# Antibody Fv mutations at a loop-rich surface of FliW

The target was the flagellar assembly factor FliW from Ignavibacteria. The site consisted mostly of loops, with adjoining stretches of strand and helix.

Target sequence: MSDIKEIKFNLIKVTTEQFAALDIPTEDQKIVFNSSFKFGLSFEEKRIGVFTNFSYLTDKMPFLLLESGCHFTIEEDYWDKISNKETKSALLPKGFVSHLLMLSVGTARGILHAKTENTPYNEFIIPLINVTEAVKADIELSDNREIK

Starting Fv: VH: EVQLQQSGPELVQPGASVKISCKTSGYTYNSYYIHWVKQSHGKSLEWIGGINTYEGVASYKQSFKDKATLTVDKSSSTAYMELNSLTSEDSAVYYCATSNLRYWGQGTLVTVSA VL: DILLTQSPAILSVSPGERVSFSCRASQSIKMFLHWFQQRINGSPRLLIEYIKRSLSGIPSRFSGSGSGTDFTLTINSVESEDIADYYCQQSYRRPYTFGSGTKLEIK

Predicted complex (target, then binder):
């Protein structure tokens, strides 16, 4: 695939959708880590939103959770290549989606660090995420009604 | 905002039992665990125990294991503490509080008549 | 059980003075030390968690410091609304325990 000029985008907004830190488990309790990801499109604004949800649970009760969003604009040259004005949709190559997800996971890791600094929760690190296994195909996004 | 509303004051005879309620409203993550704390007149605070409201599993300070019973009713978002075999030493204000002791109820005065 | 010893039992100060509350643990509790305020006829109010992390809405004149076994709550310029009892509390091990409290009075 051709090079850097094909994919020009900017991170323009970071949001904290949800954060909670609750009673920390005892040393003997088993901890489970969950993750999930969501993508959104604002066709009019040429924006892609990447939302990451991370949680740590004990006995099915969460004790640390963060959902954050990274919001990107797409520069016009690339937007014209991936968008369909008739359907108000965009087809994102899996490599591009993986790249946005990787940046968003890194951003979430930083947010979690800042939110938990000077607390015992700071030892919980969002693990490295295999983005190529998380994003296996190109993704078609349609306009998000909540943004209209 | 999380709010905890406790049941009203109790005047009871020695040997009786009392059941105190604690209803939570507002942001729900903090109500996944409810702590109970005793404060005798003019004295410090003493942790009684707490209960995981998701699974209904309680833990107690050893001195309260035979005195207090913690339960929850998930459908009404209400936690309960029952105190049995009351004596004058049980006269106190009893508080409920959310996870990390972040939000507190208004307290319930229990008076055990001599 | 982990004993928290607060001293002194009573602090009497003038408005605008700096005041410090001492709390000592019978063993290391790492950073699991919290400070509460209780005004007359009121419920306890969490001021500071994990030694020095202030809760939202707590006046900046309140600060915490310390480590391990020796902890301090400081009010850098006492105001009349600060009249209250102050408690330290540990969450390092169950049962959770509170200090005996320090009463703040204004001269």
């Amino acid at each position: 695939m051709s090079d850097i000029k094909e994919i020009k985008f900017n991170l323009i907004k970071v949001t904290t959708e949800q954060f909670a830190a609750l009673d920390i488990p005892t040393e003997d309790q088993k901890i489970v880590f969950n993750s999930s990801f969501k993508f959104g499109l604002s066709f009019e604004e040429k924006r892609i939103g990447v939302f990451t949800n991370f949680s740590y649970l004990t006995d099915k009760m969460p004790f640390l959770l963060l959902e954050s969003g990274c919001h990107f604009t797409i520069e016009e040259d690339y937007w014209d290549k991936i968008s369909n004005k008739e359907t108000k949709s965009a087809l994102l190559p899996k490599g591009f989606v993986s790249h946005l997800l990787m940046l968003s996971v890194g951003t979430a890791r930083g947010i979690l660090h800042a939110k938990t600094e000077n607390t015992p929760y700071n030892e919980f690190i969002i693990p490295l995420i295999n983005v190529t296994e998380a994003v296996k195909a190109d993704i078609e996004l349609s306009d998000n009604r909540e943004i209209k | 905002e999380v709010q905890l509303q406790q049941s009203g004051p109790e005047l009871v005879q020695p040997g009786a039992s009392v059941k105190i309620s604690c209803k939570t409203s507002g942001y729900t993550y903090n109500s996944y665990y409810i702590h109970w704390v005793k404060q005798s007149h003019g004295k410090s605070l003493e942790w009684i125990g707490g209960i995981n409201t998701y699974e209904g599993v309680a833990s107690y300070k050893q001195s309260f294991k035979d005195k207090a019973t913690l339960t929850v009713d998930k459908s009404s978002s209400t936690a309960y503490m029952e105190l049995n075999s009351l004596t004058s030493e049980d006269s106190a204000v009893y508080y409920c509080a959310t996870s990390n002791l972040r939000y507190w109820g208004q307290g319930t005065l229990v008076t055990v008549s001599a | 059980d982990i004993l928290l010893t607060q001293s002194p039992a009573i602090l009497s100060v003038s408005p605008g003075e700096r005041v410090s509350f001492s709390c000592r643990a019978s063993q290391s509790i790492k950073m699991f030390l919290h400070w509460f305020q209780q005004r007359i006829n009121g419920s306890p109010r969490l001021l500071i968690e994990y030694i020095k992390r202030s809760l939202s809405g707590i006046p900046s004149r309140f600060s915490g410091s310390g480590s391990g076994t020796d902890f301090t709550l400081t009010i850098n310029s006492v105001e009349s609304e600060d009249i209250a009892d102050y408690y330290c509390q540990q969450s390092y091990r169950r049962p959770y325990t509170f200090g005996s409290g320090t009463k703040l009075e204004i001269k």

Every effect on binding described here came from a calculation on a modelled structure, and neither structures nor outcomes were measured. Numbering runs sequentially along each chain rather than by an antibody scheme. Antibody residues are labelled heavy or light, and all others belong to FliW.

In the starting model, the heavy chain covered the target segment from Gln18 to Asp23, along with Lys60, Met61, Pro62 and Leu65. The light chain lay against Ile24 and the stretch from Lys115 to Tyr121.

## The Lys60 loop and the light-chain contacts

Trial 1 introduced heavy S31Q/Y54R. Heavy Ser31 had no persistent contact with FliW, while heavy Tyr54, in CDR-H2, rested against Lys60. The pair was predicted to be beneficial and entered the parent sequence, the best design so far. Heavy Arg54 hydrogen-bonded to the Lys60 backbone and lay against Met61, whereas heavy Gln31 remained unengaged. Arginine can offer a donor to a backbone carbonyl while its aliphatic stem covers a hydrophobic neighbour. That plausibly explained the gain, although the mutations were not tested separately.

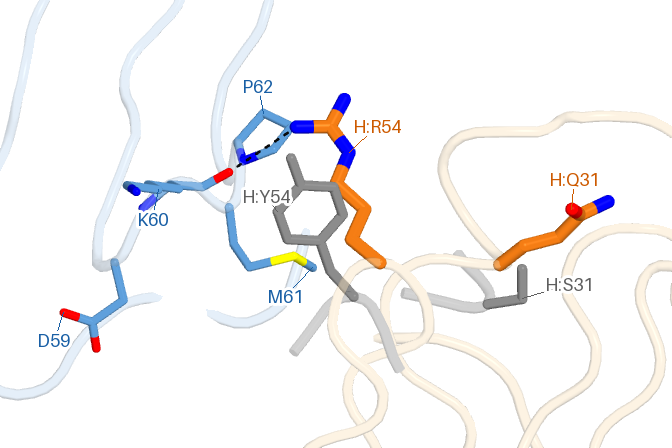
Heavy S31Q/Y54R near target Asp59 to Pro62, with old side chains in gray, new ones in orange and target residues in blue. In every panel, a dashed line is a polar contact in that particular model; the text follows the consensus of the predictions, so the two can differ.

Trial 2 combined heavy R54D with light Y50D. Heavy Arg54 held the Lys60 backbone and touched Met61. Light Tyr50, in CDR-L2, covered Thr119, Pro120 and Tyr121 and hydrogen-bonded to Tyr121. The prediction was strongly deleterious, and the parent sequence was kept. No reliable binding geometry emerged. Short, charged aspartates probably could not replace the reach and packing surface of the old residues, but the loss could not be assigned to either one.

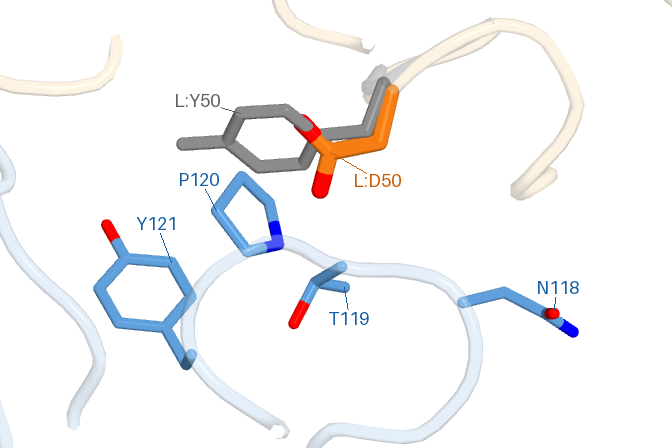
Light Y50D, laid onto the earlier design's pose, beside target Asn118 to Tyr121.

Trial 3 made light Y92R in CDR-L3, where the tyrosine had no lasting partner on FliW. The mutation was predicted to be neutral and was not carried forward. Light Arg92 did form a salt bridge with Glu27. At an interface rim, such a pair may only just repay the cost of displacing water and ordering flexible side chains.

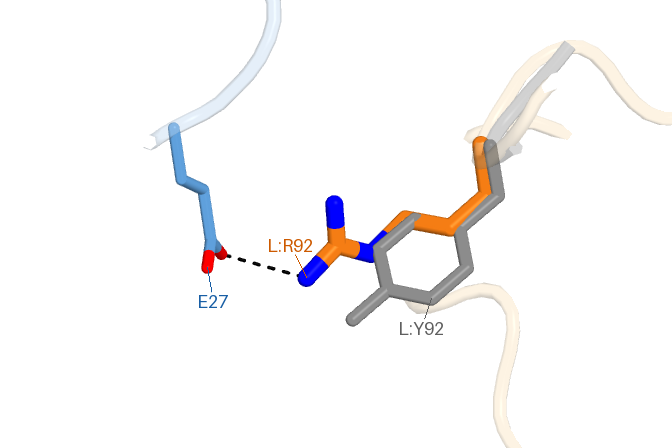
Light Y92R with target Glu27.

## Around Leu22 and the Lys115 to Tyr121 stretch

Trial 4 tested heavy Y27F/S99H. Heavy Tyr27 made no consistent target contact, and heavy Ser99, in CDR-H3, sat against Leu22. The predicted effect was neutral, leaving the parent sequence unchanged. Heavy Phe27 stayed unengaged and heavy His99 still met Leu22, but the Fv shifted. Heavy Tyr32 reached Ala20, light Phe32 reached Tyr121, and light Tyr96 hydrogen-bonded to Asp23, while heavy Tyr29 left Ala20, Leu22 and Leu65. The gains and losses appeared to cancel.

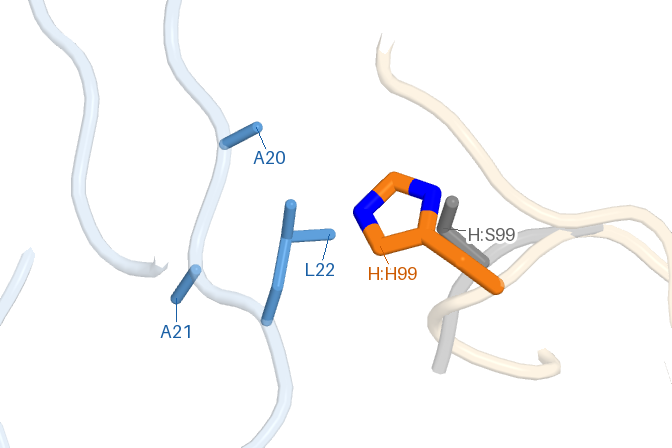
Heavy S99H near target Ala20, Ala21 and Leu22, with the old binder laid onto the new pose.

Trial 5 paired heavy S99R with light R53E. Heavy Ser99 touched Leu22, and light Arg53, in CDR-L2, hydrogen-bonded to the backbone of Lys115 and Glu117 while lying along Thr119. This combination was predicted to be severely deleterious and was dropped. The complex could not be modelled with confidence. A glutamate carboxylate cannot donate hydrogen bonds to backbone carbonyls, and an arginine might have crowded Leu22, so either mutation could have contributed.

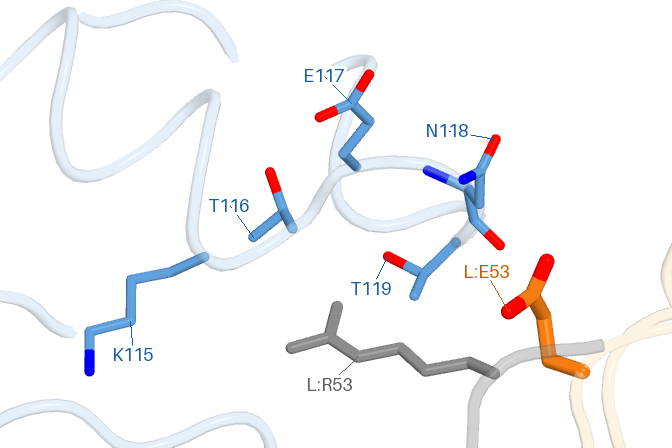
Light R53E beside target Lys115 to Thr119.

Trial 6 made heavy Y32L in CDR-H1, replacing a ring that contacted Leu22, Met61 and Pro62. Predicted to be beneficial, it joined the parent sequence. Heavy Leu32 kept Met61 and Pro62 but no longer reached Leu22, so the contacts alone did not explain the improvement. A smaller aliphatic side chain may have fitted this nonpolar patch more comfortably, with no hydroxyl to accommodate.

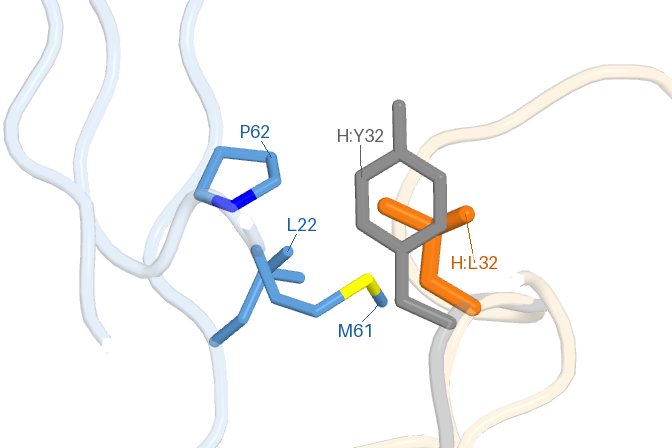
Heavy Y32L among target Leu22, Met61 and Pro62.

Trial 7 combined heavy N100Y with light Y92A. Heavy Asn100, in CDR-H3, hydrogen-bonded to the Ala21 backbone and to Tyr121, touched Leu22, and bonded to Asp23 through its own backbone. Light Tyr92 only grazed Glu27. The variant was predicted to be strongly deleterious and was set aside. It gave no dependable pose. The heavy mutation was the likelier cause, since a bulky phenol could hardly reproduce a compact amide's bridge between separate target segments, but it was not tested alone.

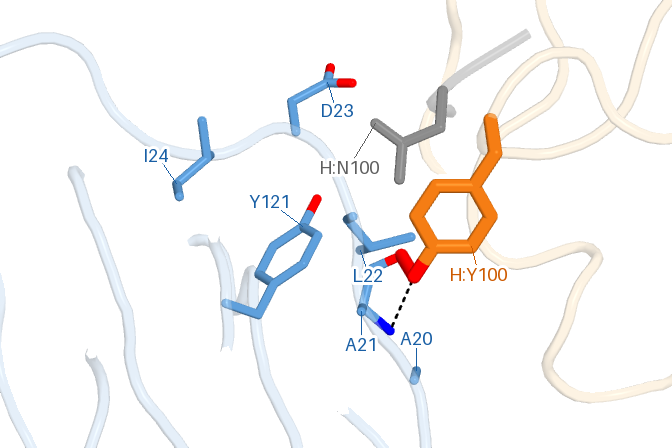
Heavy N100Y with target Ala20 to Ile24 and Tyr121.

Trial 8 introduced light Y50N/R53S. Light Tyr50 spanned Thr119 to Tyr121, and light Arg53 engaged Thr119 and the backbone of Lys115 and Glu117. A large deleterious effect was predicted, so the parent sequence stood. Light Asn50 still met Thr119 and Pro120 but lost both packing and hydrogen bonding with Tyr121. Light Ser53 merely brushed Asn118 and Thr119. Both replacements were polar, yet apparently too short to reach the former hydrogen-bond partners.

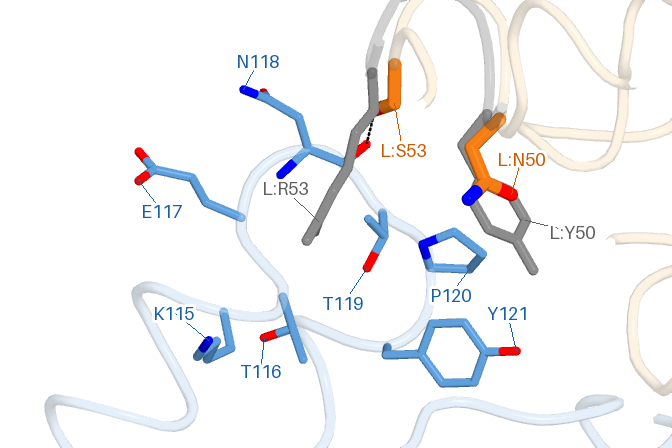
Light Y50N/R53S along target Lys115 to Tyr121.

## CDR-H2 and Met61

Trial 9 made heavy N52Y, at a CDR-H2 asparagine that rested on Met61. It was predicted to be strongly deleterious and was not retained. Heavy Tyr52 instead met Pro62 and Leu65, and the Fv moved. Heavy Tyr29 exchanged Leu22 and Leu65 for Glu17, heavy Leu32 lost Met61, and light Tyr96 gained a hydrogen bond to Asp23. The ring probably did not fit the original arrangement, and making room for it seemed to cost hydrophobic packing elsewhere.

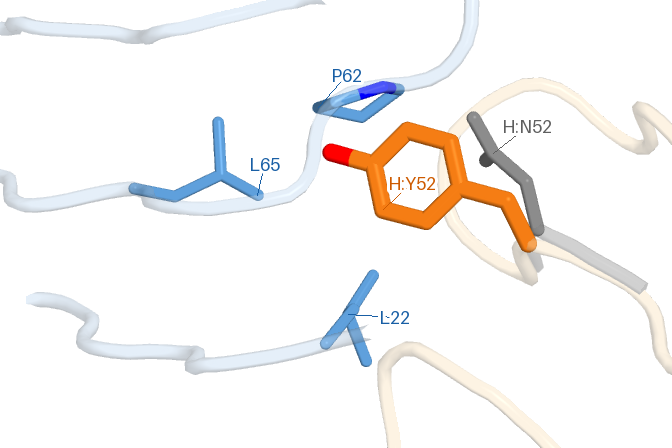
Heavy N52Y near target Leu22, Pro62 and Leu65, with the old binder laid onto the new pose.

Trial 10 tested heavy N30D/E55F. Heavy Asn30 had only glancing contact with Ala21 and Leu22, as did heavy Glu55 with Asp59 and Lys60. Together the mutations were predicted to be beneficial, and both entered the parent sequence. Heavy Phe55 settled against Lys60 and Met61, heavy Asp30 just skimmed Leu22, and heavy Leu32 gave up Met61. A phenyl ring suits methionine and the aliphatic part of lysine, and removing a carboxylate near Asp59 may also have helped. Heavy E55F was thus the more plausible contributor, though no variant isolated it.

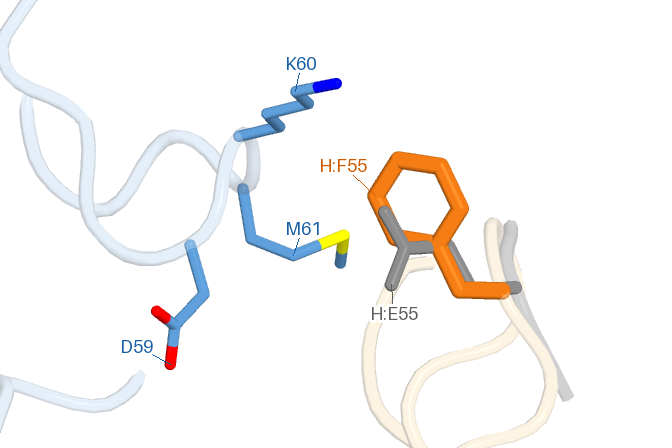
Heavy E55F beside target Asp59, Lys60 and Met61.

## Leu22 to Glu27 and the flanking patches

Trial 11 paired heavy S99R with light K52F. Heavy Ser99 now hydrogen-bonded to Asp23 as well as touching Leu22, and light Lys52 leaned on Asn118. The prediction was severely deleterious, and neither mutation was kept. The Fv could not be placed reliably. Because heavy S99R had also appeared in trial 5, arginine seemed poorly suited here despite the nearby Asp23, although a second mutation clouded both results.

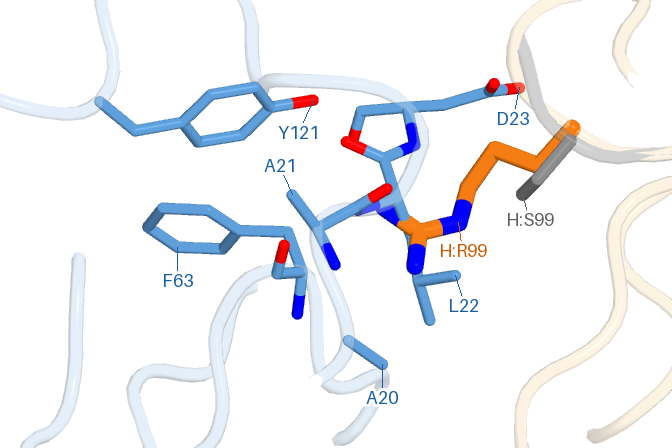
Heavy S99R, laid onto the earlier design's pose, among target Ala20 to Asp23, Phe63 and Tyr121.

Trial 12 introduced light Y92R/R93K in CDR-L3. Light Tyr92 had no stable contact, and light Arg93 was only marginally within reach of Glu27. The pair was predicted to be neutral and was not adopted. Light Arg92 again formed a salt bridge with Glu27, while light Lys93 found no regular partner. As in trial 3, this ion pair appeared to add little.

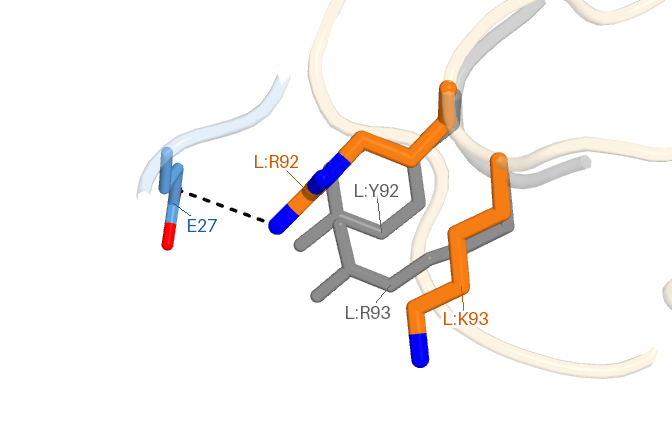
Light Y92R/R93K with target Glu27.

Trial 13 combined heavy N52M with light F32H. Heavy Asn52 contacted Met61, and light Phe32, in CDR-L1, lay across Ile24 and Pro120. The combination was predicted to be strongly deleterious, and the parent sequence remained. Heavy Met52 kept Met61, but light His32 retained only Pro120. Heavy Tyr33 also lost Met61, and heavy Arg54 lost its bond to the Lys60 backbone. The longer methionine may have displaced its neighbours, consistent with the crowding suspected in trial 9. The smaller, more polar histidine may also have been a poor match for Ile24.

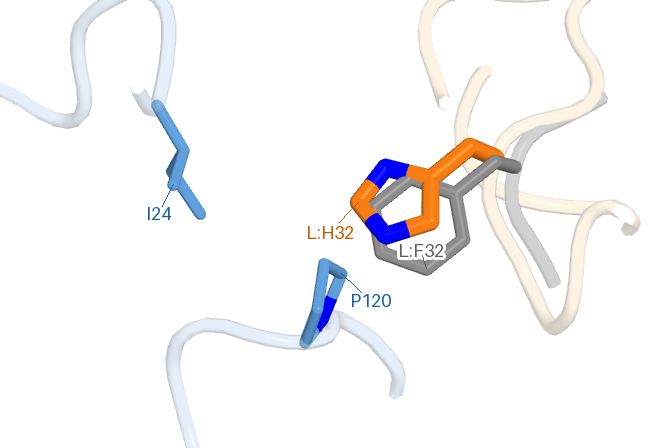
Light F32H beside target Ile24 and Pro120.

Trial 14 tested heavy D30Y/L32I. Heavy Asp30 lightly brushed Leu22, and heavy Leu32 rested on Pro62. This pair was predicted to be deleterious and was discarded. Heavy Tyr30 lay against Leu22, heavy Ile32 met Met61 and Pro62, and heavy Asn100 gained a bond to the Asp23 backbone, but heavy Tyr33 lost Leu22. These contacts did not readily explain the decline. The new ring or the beta-branched isoleucine may have disturbed how CDR-H1 sat.

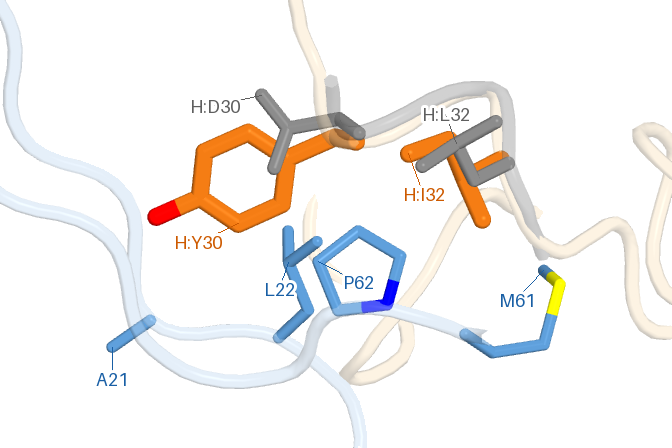
Heavy D30Y/L32I near target Ala21, Leu22, Met61 and Pro62.

Trial 15 paired heavy D30K with light R53S. Heavy Asp30 sat at the fringe of Leu22, while light Arg53 touched Thr119 and bonded to the Lys115 and Glu117 backbone. The predicted effect was strongly deleterious, and the variant was dropped. No trustworthy pose was obtained. Loss of the arginine's backbone bonds would fit trials 5 and 8, but the charge reversal on the heavy chain could also have mattered.

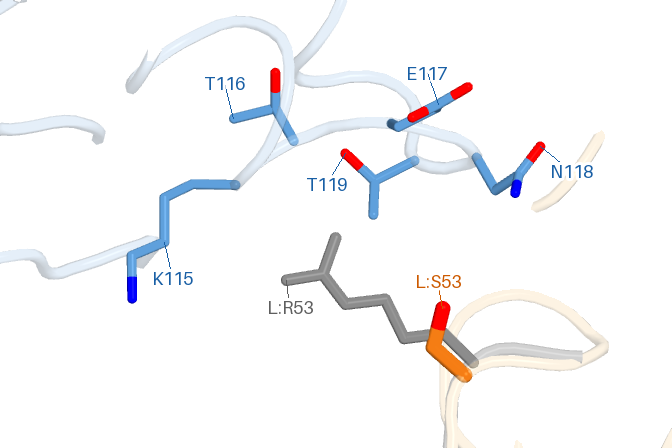
Light R53S, laid onto the earlier design's pose, beside target Lys115 to Thr119.

Trial 16 introduced heavy Y33N/S99V. Heavy Tyr33 contacted Leu22, Asp23 and Met61 and hydrogen-bonded to the Pro62 backbone. Heavy Ser99 touched Leu22 and bonded to Asp23. The mutations were predicted to be severely deleterious and were not kept. The binding geometry was left uncertain. Asparagine probably could not span both target segments as the ring had, and valine lacked a hydroxyl for Asp23, but their separate effects were unknown.

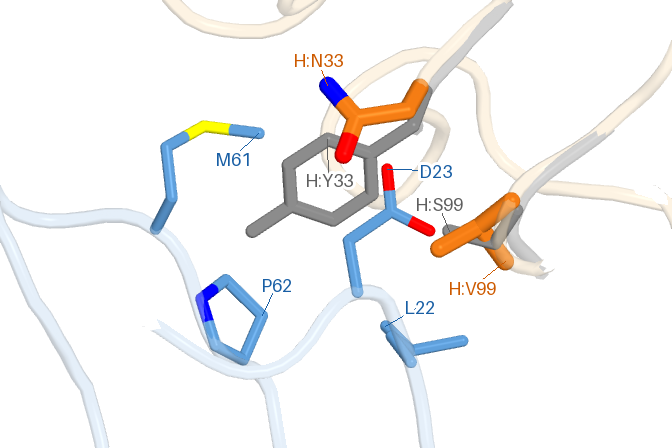
Heavy Y33N/S99V, laid onto the earlier design's pose, among target Leu22, Asp23, Met61 and Pro62.

## The whole interface

The best design was the parent sequence established in trial 10, carrying heavy N30D/S31Q/Y32L/Y54R/E55F and an unchanged light chain. Its predicted binding was far better than that of the starting Fv.

Final Fv: VH: EVQLQQSGPELVQPGASVKISCKTSGYTYDQLYIHWVKQSHGKSLEWIGGINTRFGVASYKQSFKDKATLTVDKSSSTAYMELNSLTSEDSAVYYCATSNLRYWGQGTLVTVSA VL: DILLTQSPAILSVSPGERVSFSCRASQSIKMFLHWFQQRINGSPRLLIEYIKRSLSGIPSRFSGSGSGTDFTLTINSVESEDIADYYCQQSYRRPYTFGSGTKLEIK

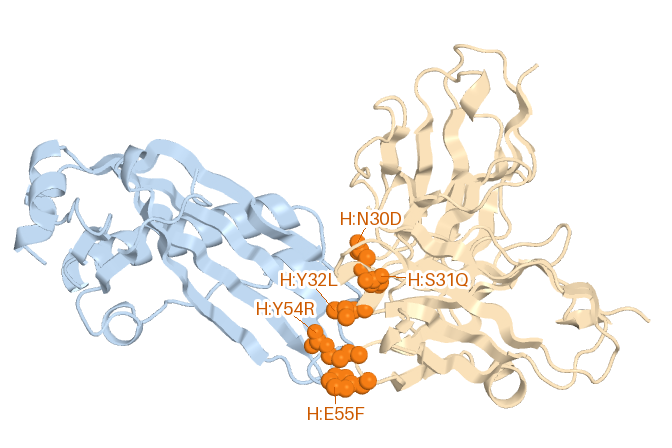
The whole final complex, with FliW in pale blue, the Fv in pale orange and the side chains that differ from the start as orange spheres.

At Lys60 to Pro62, the predictions favored nonpolar packing combined with backbone hydrogen bonding. Heavy Leu32 was the only improvement isolated on its own, while the long donor of heavy Arg54 and the ring of heavy Phe55 each arrived in a beneficial pair. Compact heavy Asn52 was preferred to tyrosine, and perhaps to methionine.

Around Leu22 and Asp23, the favored model used aromatic heavy Tyr29 and Tyr33 for packing, and heavy His35, Ser99 and Asn100 for hydrogen bonds. On the light chain, the predictions favored keeping the rings of light Phe32 and Tyr50 against Pro120, and the long donor of light Arg53 at the Lys115 and Glu117 backbone.

The predictions argued against bulk at heavy 52. Less certainly, because the mutations came in pairs, they also disfavored arginine at heavy 99, tyrosine at heavy 100, and shorter or acidic side chains at heavy 33, heavy 54, light 50 and light 53. A salt bridge to Glu27 brought no predicted gain.